# Substitutions in a nanobody against an Acinetobacter Arm DNA-binding domain-containing protein

Target sequence: MAKQSNKLTAKTVKNLEFDENKSNKYSDGGGLYLFTHKNGSKYWRMDYRRPITQKRNTLALGTYPQITLEQARIKRDEVKKM

Starting nanobody, numbered sequentially along the chain: EVQLVESGGGLVQPGGSLRLSCAASGFTFRKYTMAWFRQAPGKEREGVSGIFVRIEVTYYADSVKGRFTISSDNAKNTVYLQMNSLRPEDTAVYYCARVAKRGYFGFDESYFAYWGKGTLVTVSS

The two are predicted to dock like this:
């Protein structure tokens, strides 16, 4: 069962910035997070475990604001159905 | 029948760039993960990058992150690999591959049923 999801808001995502003193990963739940890069870009990413090796992969879902919070959530949910 | 045809390989100097293309036919392009693999002389074939075309979800091997970009053009049934900041160790035959079944995000070759013949990339000064 998925833990709490949809933790971020559009306002929060717009205002988040890189901070060298933080992890710069802001979870929305269900494996989805926003990553704030030192170059000023914000990336939607998702943790994924490879079936057999159990190694984690990071999936890239796109860049904010071209990919909105709602669009990123749709991609997360589609990946989880797979 | 499923066909995958790679192109764009060639000789390039270190630090240079190349763009590979994989033209796909014989299946509903957007429904599958497509991936690039490579095999250097005397080494085992390894995964490079993958894309699930329908929603443009991408992933990369650690050795190429930040230098290579995978993309697709659904209208042309084509997957691209943009390779920047090339190094001699990127020298290999590059293969395009399609997963056997939908819903895989990885580099285990046993999950890939269809392969192109490859295109040679040589990075040499």
């Amino acid at each position: 069962m998925a833990k709490q999801s949809n933790k971020l808001t559009a306002k929060t995502v717009k205002n988040l910035e890189f901070d060298e003193n933080k992890s710069n990963k802001y979870s929305d739940g269900g494996g989805l997070y926003l990553f704030t890069h030192k170059n000023g870009s914000k990336y939607w990413r998702m943790d994924y475990r490879r079936p057999i090796t159990q190694k984690r992969n990071t999936l890239a879902l796109g860049t904010y604001p071209q990919i909105t919070l709602e669009q990123a959530r749709i991609k997360r949910d589609e990946v989880k159905k797979m | 029948e499923v066909q995958l045809v790679e192109s764009g390989g060639g000789l390039v100097q270190p630090g240079g760039s190349l763009r590979l293309s994989c033209a796909a036919s014989g299946f509903t392009f957007r429904k599958y993960t497509m991936a690039w693999f490579r095999q250097a002389p005397g080494k085992e074939r390894e995964g490079v990058s993958g894309i699930f075309v329908r929603i443009e979800v991408t992933y990369y091997a650690d050795s190429v992150k930040g230098r290579f970009t995978i993309s697709s053009d659904n209208a042309k049934n084509t997957v691209y690999l943009q390779m920047n900041s090339l190094r001699p160790e990127d020298t290999a035959v590059y293969y395009c591959a399609r997963v056997a079944k939908r819903g895989y995000f990885g580099f285990d070759e046993s999950y890939f049923a269809y392969w192109g013949k490859g295109t040679l990339v040589t990075v040499s000064s």

All structures and effects described here are predictions, and none has been measured.

## 1. What does E56Q+F107L+F112Y do to the nanobody?

This mutant is predicted to bind far more weakly than the starting design, which remains the baseline (the best design so far). Binder Glu56 in CDR2 only grazes target Ala60 and Lys75. In CDR3, Phe107 brushes target Arg50 and Phe112 makes no lasting contact. Such faint contacts do not explain why the mutant has no reliable pose.

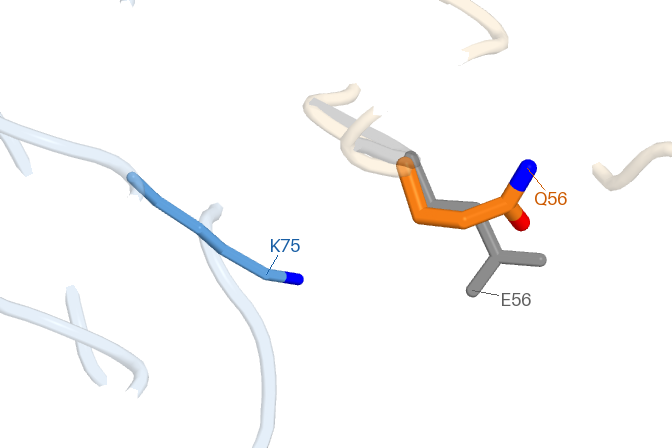
E56Q near target Lys75, with the old side chain gray, the new one orange and target residues blue. In every panel, a dashed line is a polar contact in that particular model; the description keeps to bonds found in a majority of the models.

## 2. How does E56S+G106F fare?

It is expected to reduce affinity. Binder Ser56 stays as peripheral as the glutamate, while Phe106 in CDR3 reaches target Pro51. Binder Phe107 and Asp108 also gain packing, but binder Tyr59 leaves target Leu59, and Phe105 loses both target Tyr48 and its backbone hydrogen bond to Asn57. The new contacts apparently do not repay the loss.

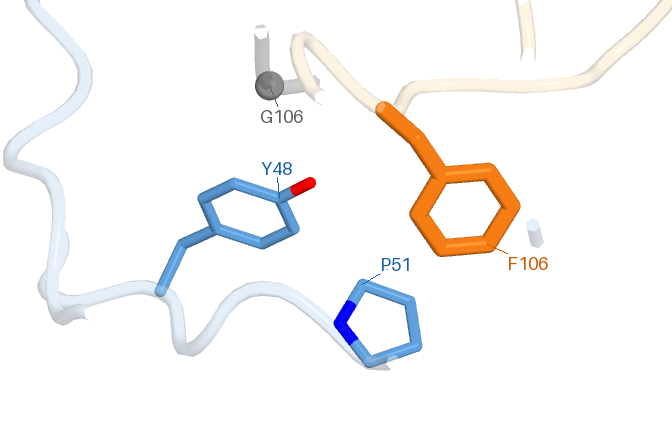
G106F with target Tyr48 and Pro51, the old binder overlaid on the new pose.

## 3. What follows from I55P+G103K+F105L?

The modelled interaction gets much weaker, with no dependable pose. In the baseline, binder Ile55 in CDR2 rests on target Lys75 and Glu78, with a backbone hydrogen bond to Lys75. Binder Phe105 fills a hydrophobic patch of target Tyr48, Leu59, Val79 and Met82, while Gly103 skims Met82. Proline constrains the backbone, leucine covers less surface and lysine adds charge, so any of them could be responsible.

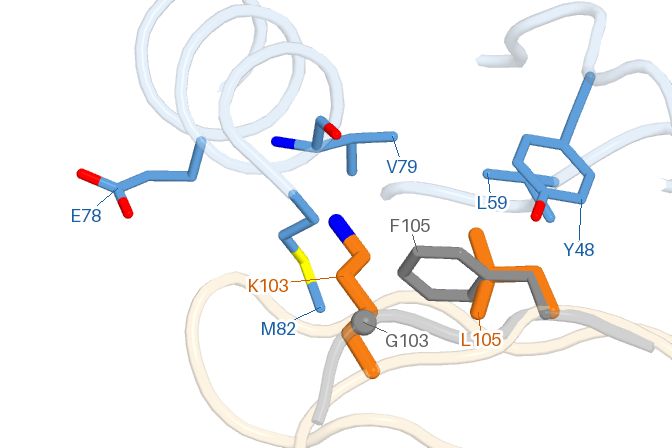
F105L+G103K overlaid on the baseline pose, with target Tyr48, Leu59, Val79 and Met82.

## 4. What is the effect of R54L?

Predicted affinity is essentially unchanged, and the baseline stays. Binder Arg54 in CDR2 forms a salt bridge with target Glu78, which leucine gives up, while binder Val57 gains target Val79. Either the bridge contributes little or the extra packing offsets its loss.

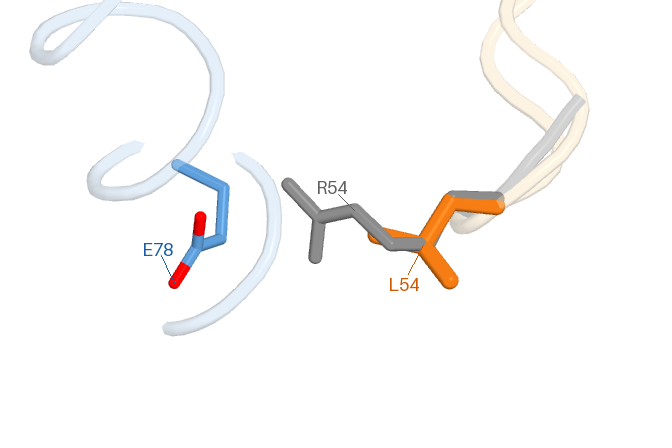
R54L beside target Glu78.

## 5. What happens with F52I?

The mutant is predicted to bind more tightly and becomes the baseline. Both side chains at this CDR2 position lie against target Met82. With isoleucine, binder Val57 additionally reaches target Lys75 and Val79, although Phe105 loses its hydrogen bond to target Asn57. The smaller side chain may let CDR2 settle closer to the target helix.

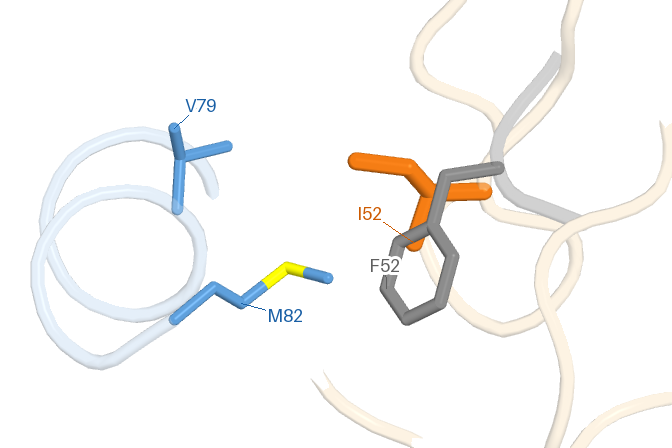
F52I with target Val79 and Met82.

## 6. Where does I52F+R54S lead?

It gives a much poorer predicted binder. The restored binder Phe52 still meets target Met82, but Val57 loses target Lys75 as Ile55 picks it up. Ser54 cannot keep the salt bridge to target Glu78. Undoing F52I probably accounts for part of the drop, and serine's own share is not isolated.

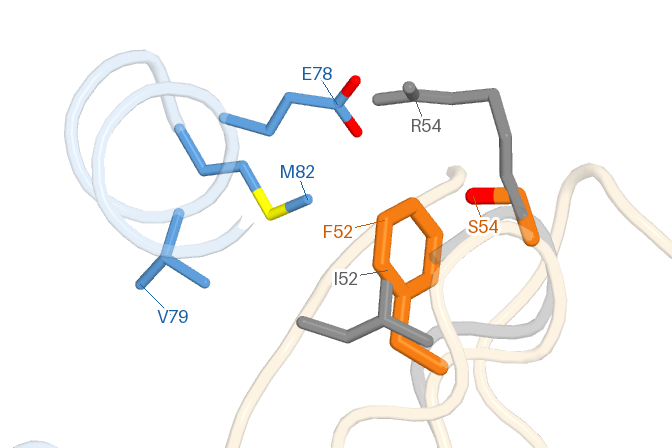
I52F+R54S with target Glu78, Val79 and Met82.

## 7. How does R54K+G103Y compare with the baseline?

The modelled interaction gets weaker. Binder Lys54 keeps the positive charge but hardly reaches target Glu78. Binder Tyr103 and Ile55 now lean on target Met82, and Phe105 regains its bond to Asn57. Since losing the salt bridge was tolerated in mutant 4, replacing the flexible Gly103 may matter too.

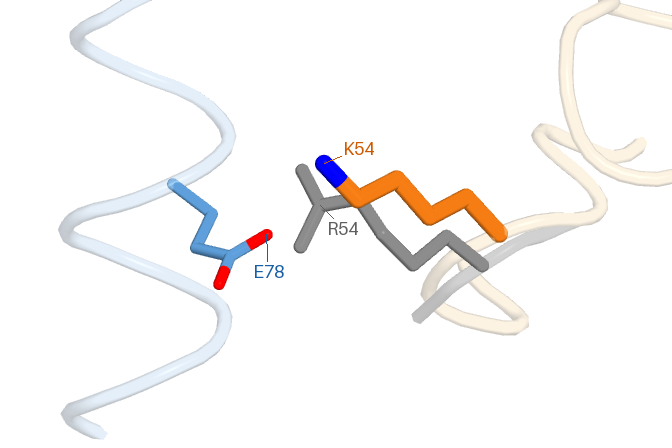
R54K beside target Glu78.

## 8. What does G106K bring?

This substitution is expected to reduce affinity. Binder Gly106 has no stable contact, whereas lysine lies against target Pro51. Binder Tyr111 joins it there, and Asp108 forms a salt bridge with target Arg50. However, binder Tyr59 shifts to target Asn57, and both it and Phe105 lose target Leu59. As in mutant 2, a large residue at 106 seems to draw the binder off the hydrophobic patch.

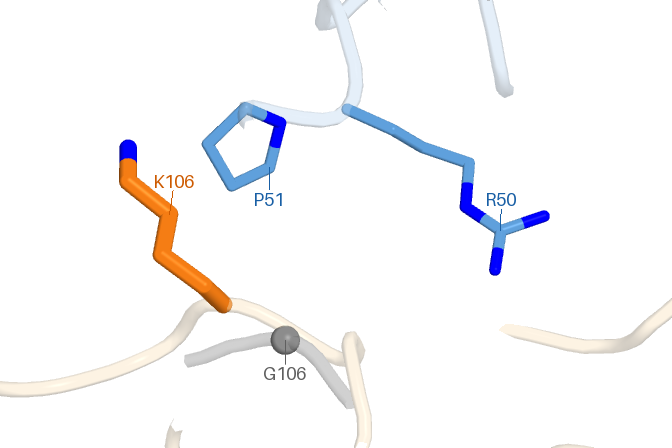
G106K with target Arg50 and Pro51.

## 9. What comes of I55T?

Much weaker binding is predicted, and no convincing pose remains. Binder Ile55 packs against target Glu78 and hydrogen-bonds through the backbone to Lys75. Threonine could make the same bond but is smaller and more polar, which suggests that isoleucine's nonpolar bulk holds this part of CDR2 in place.

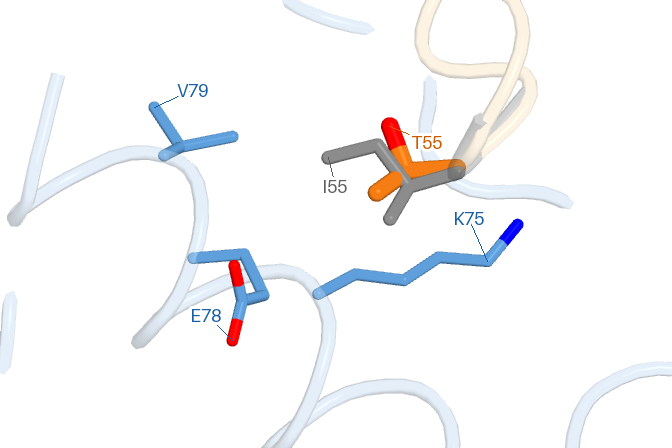
I55T overlaid on the baseline pose, with target Lys75, Glu78 and Val79.

## 10. How does the nanobody respond to V57P+Y59Q+F105K?

Its modelled interaction becomes far weaker and the pose uncertain. In the baseline, binder Val57 touches target Leu59, Leu61, Lys75 and Val79, and binder Tyr59 and Phe105 also cover Leu59. Glutamine and lysine suit this greasy surface poorly, and proline may distort the CDR2 strand. Their separate effects are unknown.

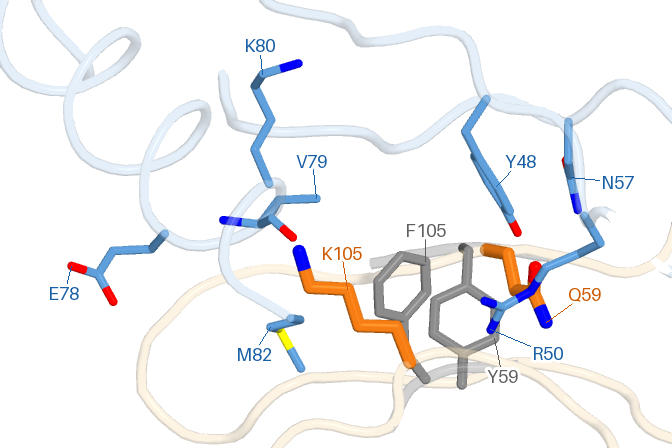
F105K+Y59Q overlaid on the baseline pose, with target residues including Tyr48, Asn57, Val79 and Met82.

## 11. What does F107L+A113G change?

The pair is expected to enhance affinity, and both substitutions enter the baseline. Neither CDR3 position holds a lasting target contact before or after, so contacts do not explain the gain. An effect on loop shape is possible.

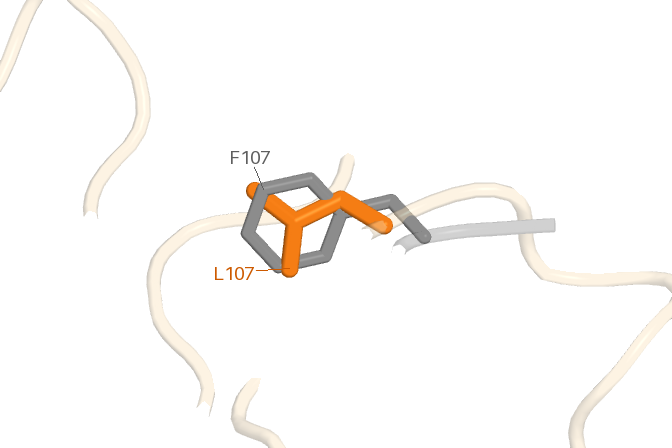
F107L, with no target residue close enough to draw.

## 12. What results from I55D+V57E+Y104F?

This is a far poorer predicted binder, without a trustworthy pose. Acidic side chains replace binder Ile55, beside the acidic target Glu78, and Val57, which faces target Leu59, Leu61 and Val79. Charge repulsion and the cost of burying a charge are plausible causes. Binder Tyr104 in CDR3 only brushes target Met82, making Y104F a less likely one.

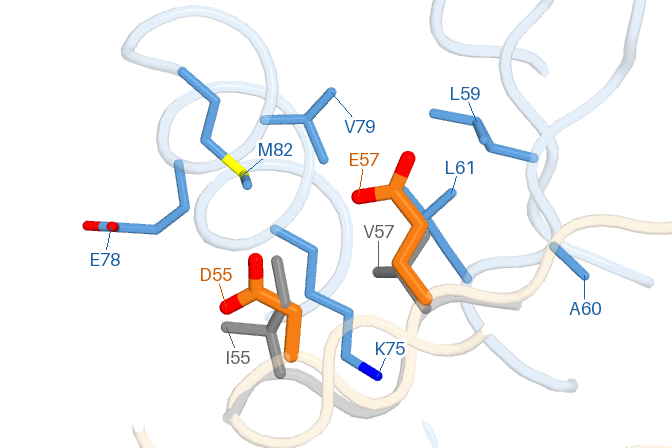
V57E+I55D overlaid on the baseline pose, with target residues including Leu59, Leu61, Lys75 and Glu78.

## 13. How does V57I+Y59A turn out?

It is predicted to bind much more weakly, and no clear pose emerges. Isoleucine adds a carbon at binder position 57, where valine already fits among several target residues. Alanine removes the binder ring that covers target Leu59. Crowding, lost packing or both could be at work.

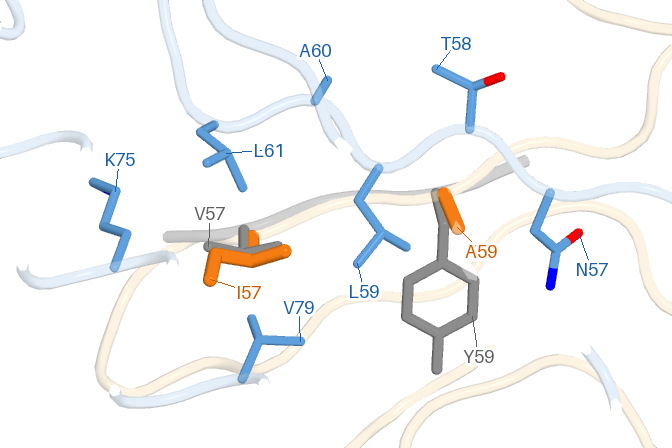
V57I+Y59A with target residues including Leu59, Leu61, Lys75 and Val79.

## 14. What is the outcome of R54Y+E56W?

The modelled interaction weakens. Binder Tyr54 packs against target Glu78 in place of the salt bridge, and Trp56 gains a backbone hydrogen bond to target Lys75, which glutamate only skimmed. These contacts do not readily explain the decline, though two bulky rings may fit the CDR2 turn poorly.

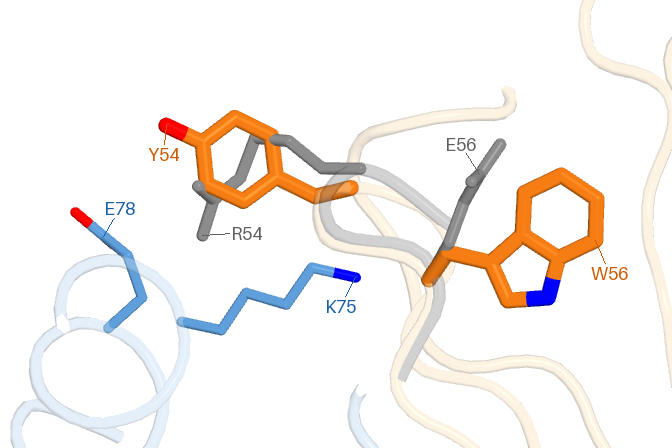
E56W+R54Y with target Lys75 and Glu78.

## 15. How does K31R+V53I+F112Y perform?

It is a better predicted binder, and all three substitutions are carried forward. These binder positions, in CDR1, CDR2 and CDR3 respectively, have no persistent target contact before or after. Binder Val57 even loses target Val79, so any benefit is presumably indirect. With F107L and F112Y now both accepted, suspicion in mutant 1 falls on E56Q, although the backgrounds differ.

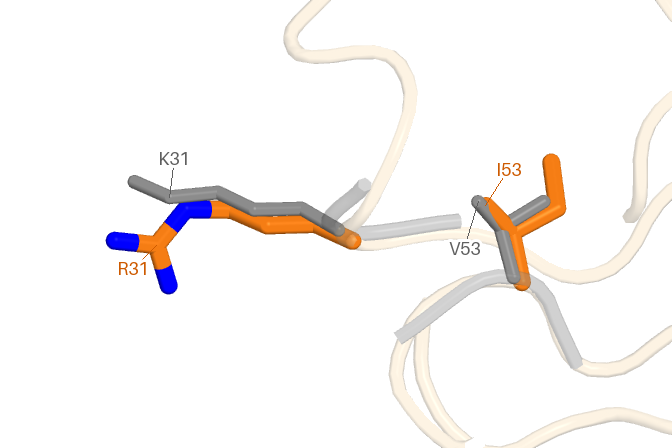
K31R+V53I, with no target residue close enough to draw.

## 16. What does I55D do alone?

It is expected to reduce affinity sharply, leaving no reliable pose. Aspartate would put a negative charge where binder Ile55 rests on target Glu78. Because uncharged threonine also fares badly here, lost nonpolar packing is the likelier common cause, with repulsion perhaps adding to it.

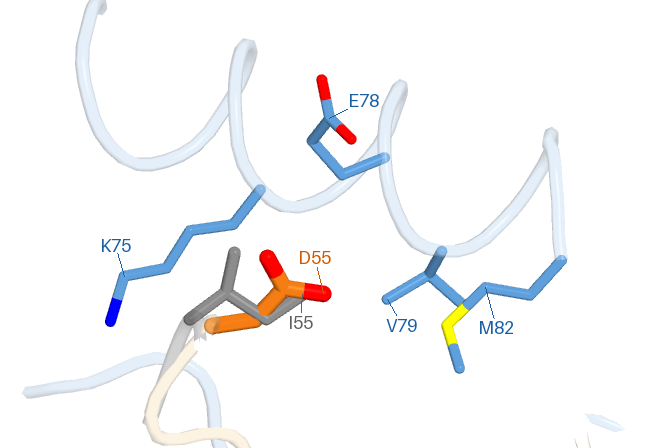
I55D overlaid on the baseline pose, with target Lys75, Glu78, Val79 and Met82.

## 17. What happens with I52M+E56Q+F105G?

The mutant is predicted to bind far more weakly and has no settled pose. Glycine removes the binder ring that spans target Tyr48, Leu59, Val79 and Met82, probably a serious loss. Methionine also replaces binder Ile52 against target Met82, and the peripheral E56Q recurs, so F105G cannot take sole blame.

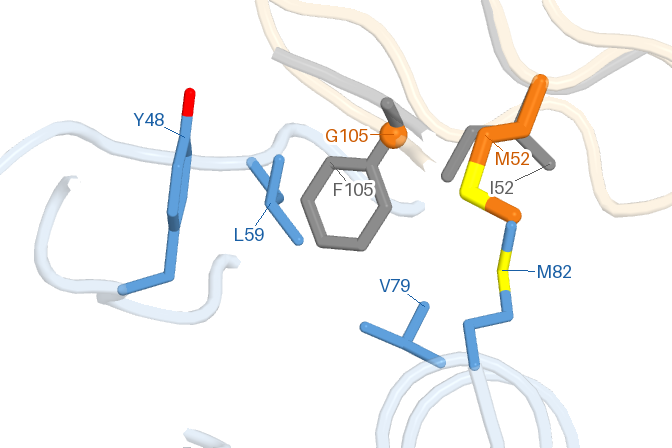
F105G+I52M overlaid on the baseline pose, with target Tyr48, Leu59, Val79 and Met82.

## The resulting design

Mutant 15 is the best overall, carrying K31R+F52I+V53I+F107L+F112Y+A113G. It has a confidently modelled interface and is predicted to bind much more tightly than the starting nanobody.

Final sequence: EVQLVESGGGLVQPGGSLRLSCAASGFTFRRYTMAWFRQAPGKEREGVSGIIIRIEVTYYADSVKGRFTISSDNAKNTVYLQMNSLRPEDTAVYYCARVAKRGYFGLDESYYGYWGKGTLVTVSS

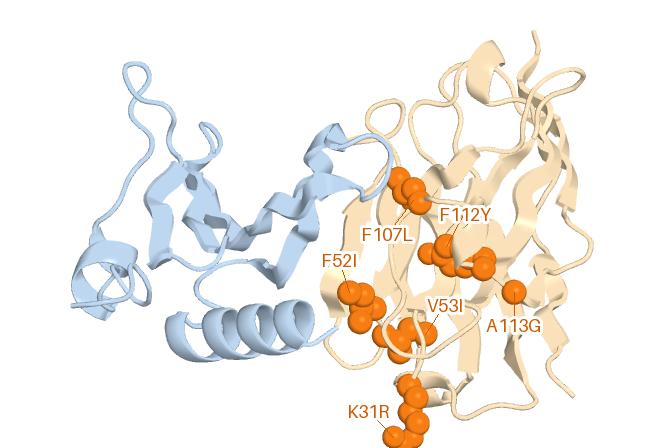
The final complex, with the target pale blue, the binder pale orange and side chains that differ from the start as orange spheres.

## What this target wants from a binder

The predictions favor hydrophobic cover of the target's strand and helix surface. Binder Phe105 spans target Tyr48, Leu59, Val79 and Met82, binder Val57 meets Leu59, Leu61 and Lys75, and binder Tyr59 also covers Leu59. Aromatic rings at 59 and 105 and a compact nonpolar residue at 57 appear suitable, though these positions are only ever changed alongside others. Binder Thr58 pairs backbone to backbone with target Ala60, and Tyr111 rests on target Pro51.

The clearest evidence, from single substitutions, favors isoleucine over phenylalanine at binder position 52, isoleucine at 55 against target Glu78, and glycine over lysine at 106. Binder Arg54 supplies a salt bridge to Glu78, but leucine does about as well in the starting background.

The models disfavor small polar or acidic residues at 55, bulk at 106, and new peripheral contacts made at the expense of target Leu59. They also reward some substitutions that never steadily touch the target, so the rest of the loops deserves attention too.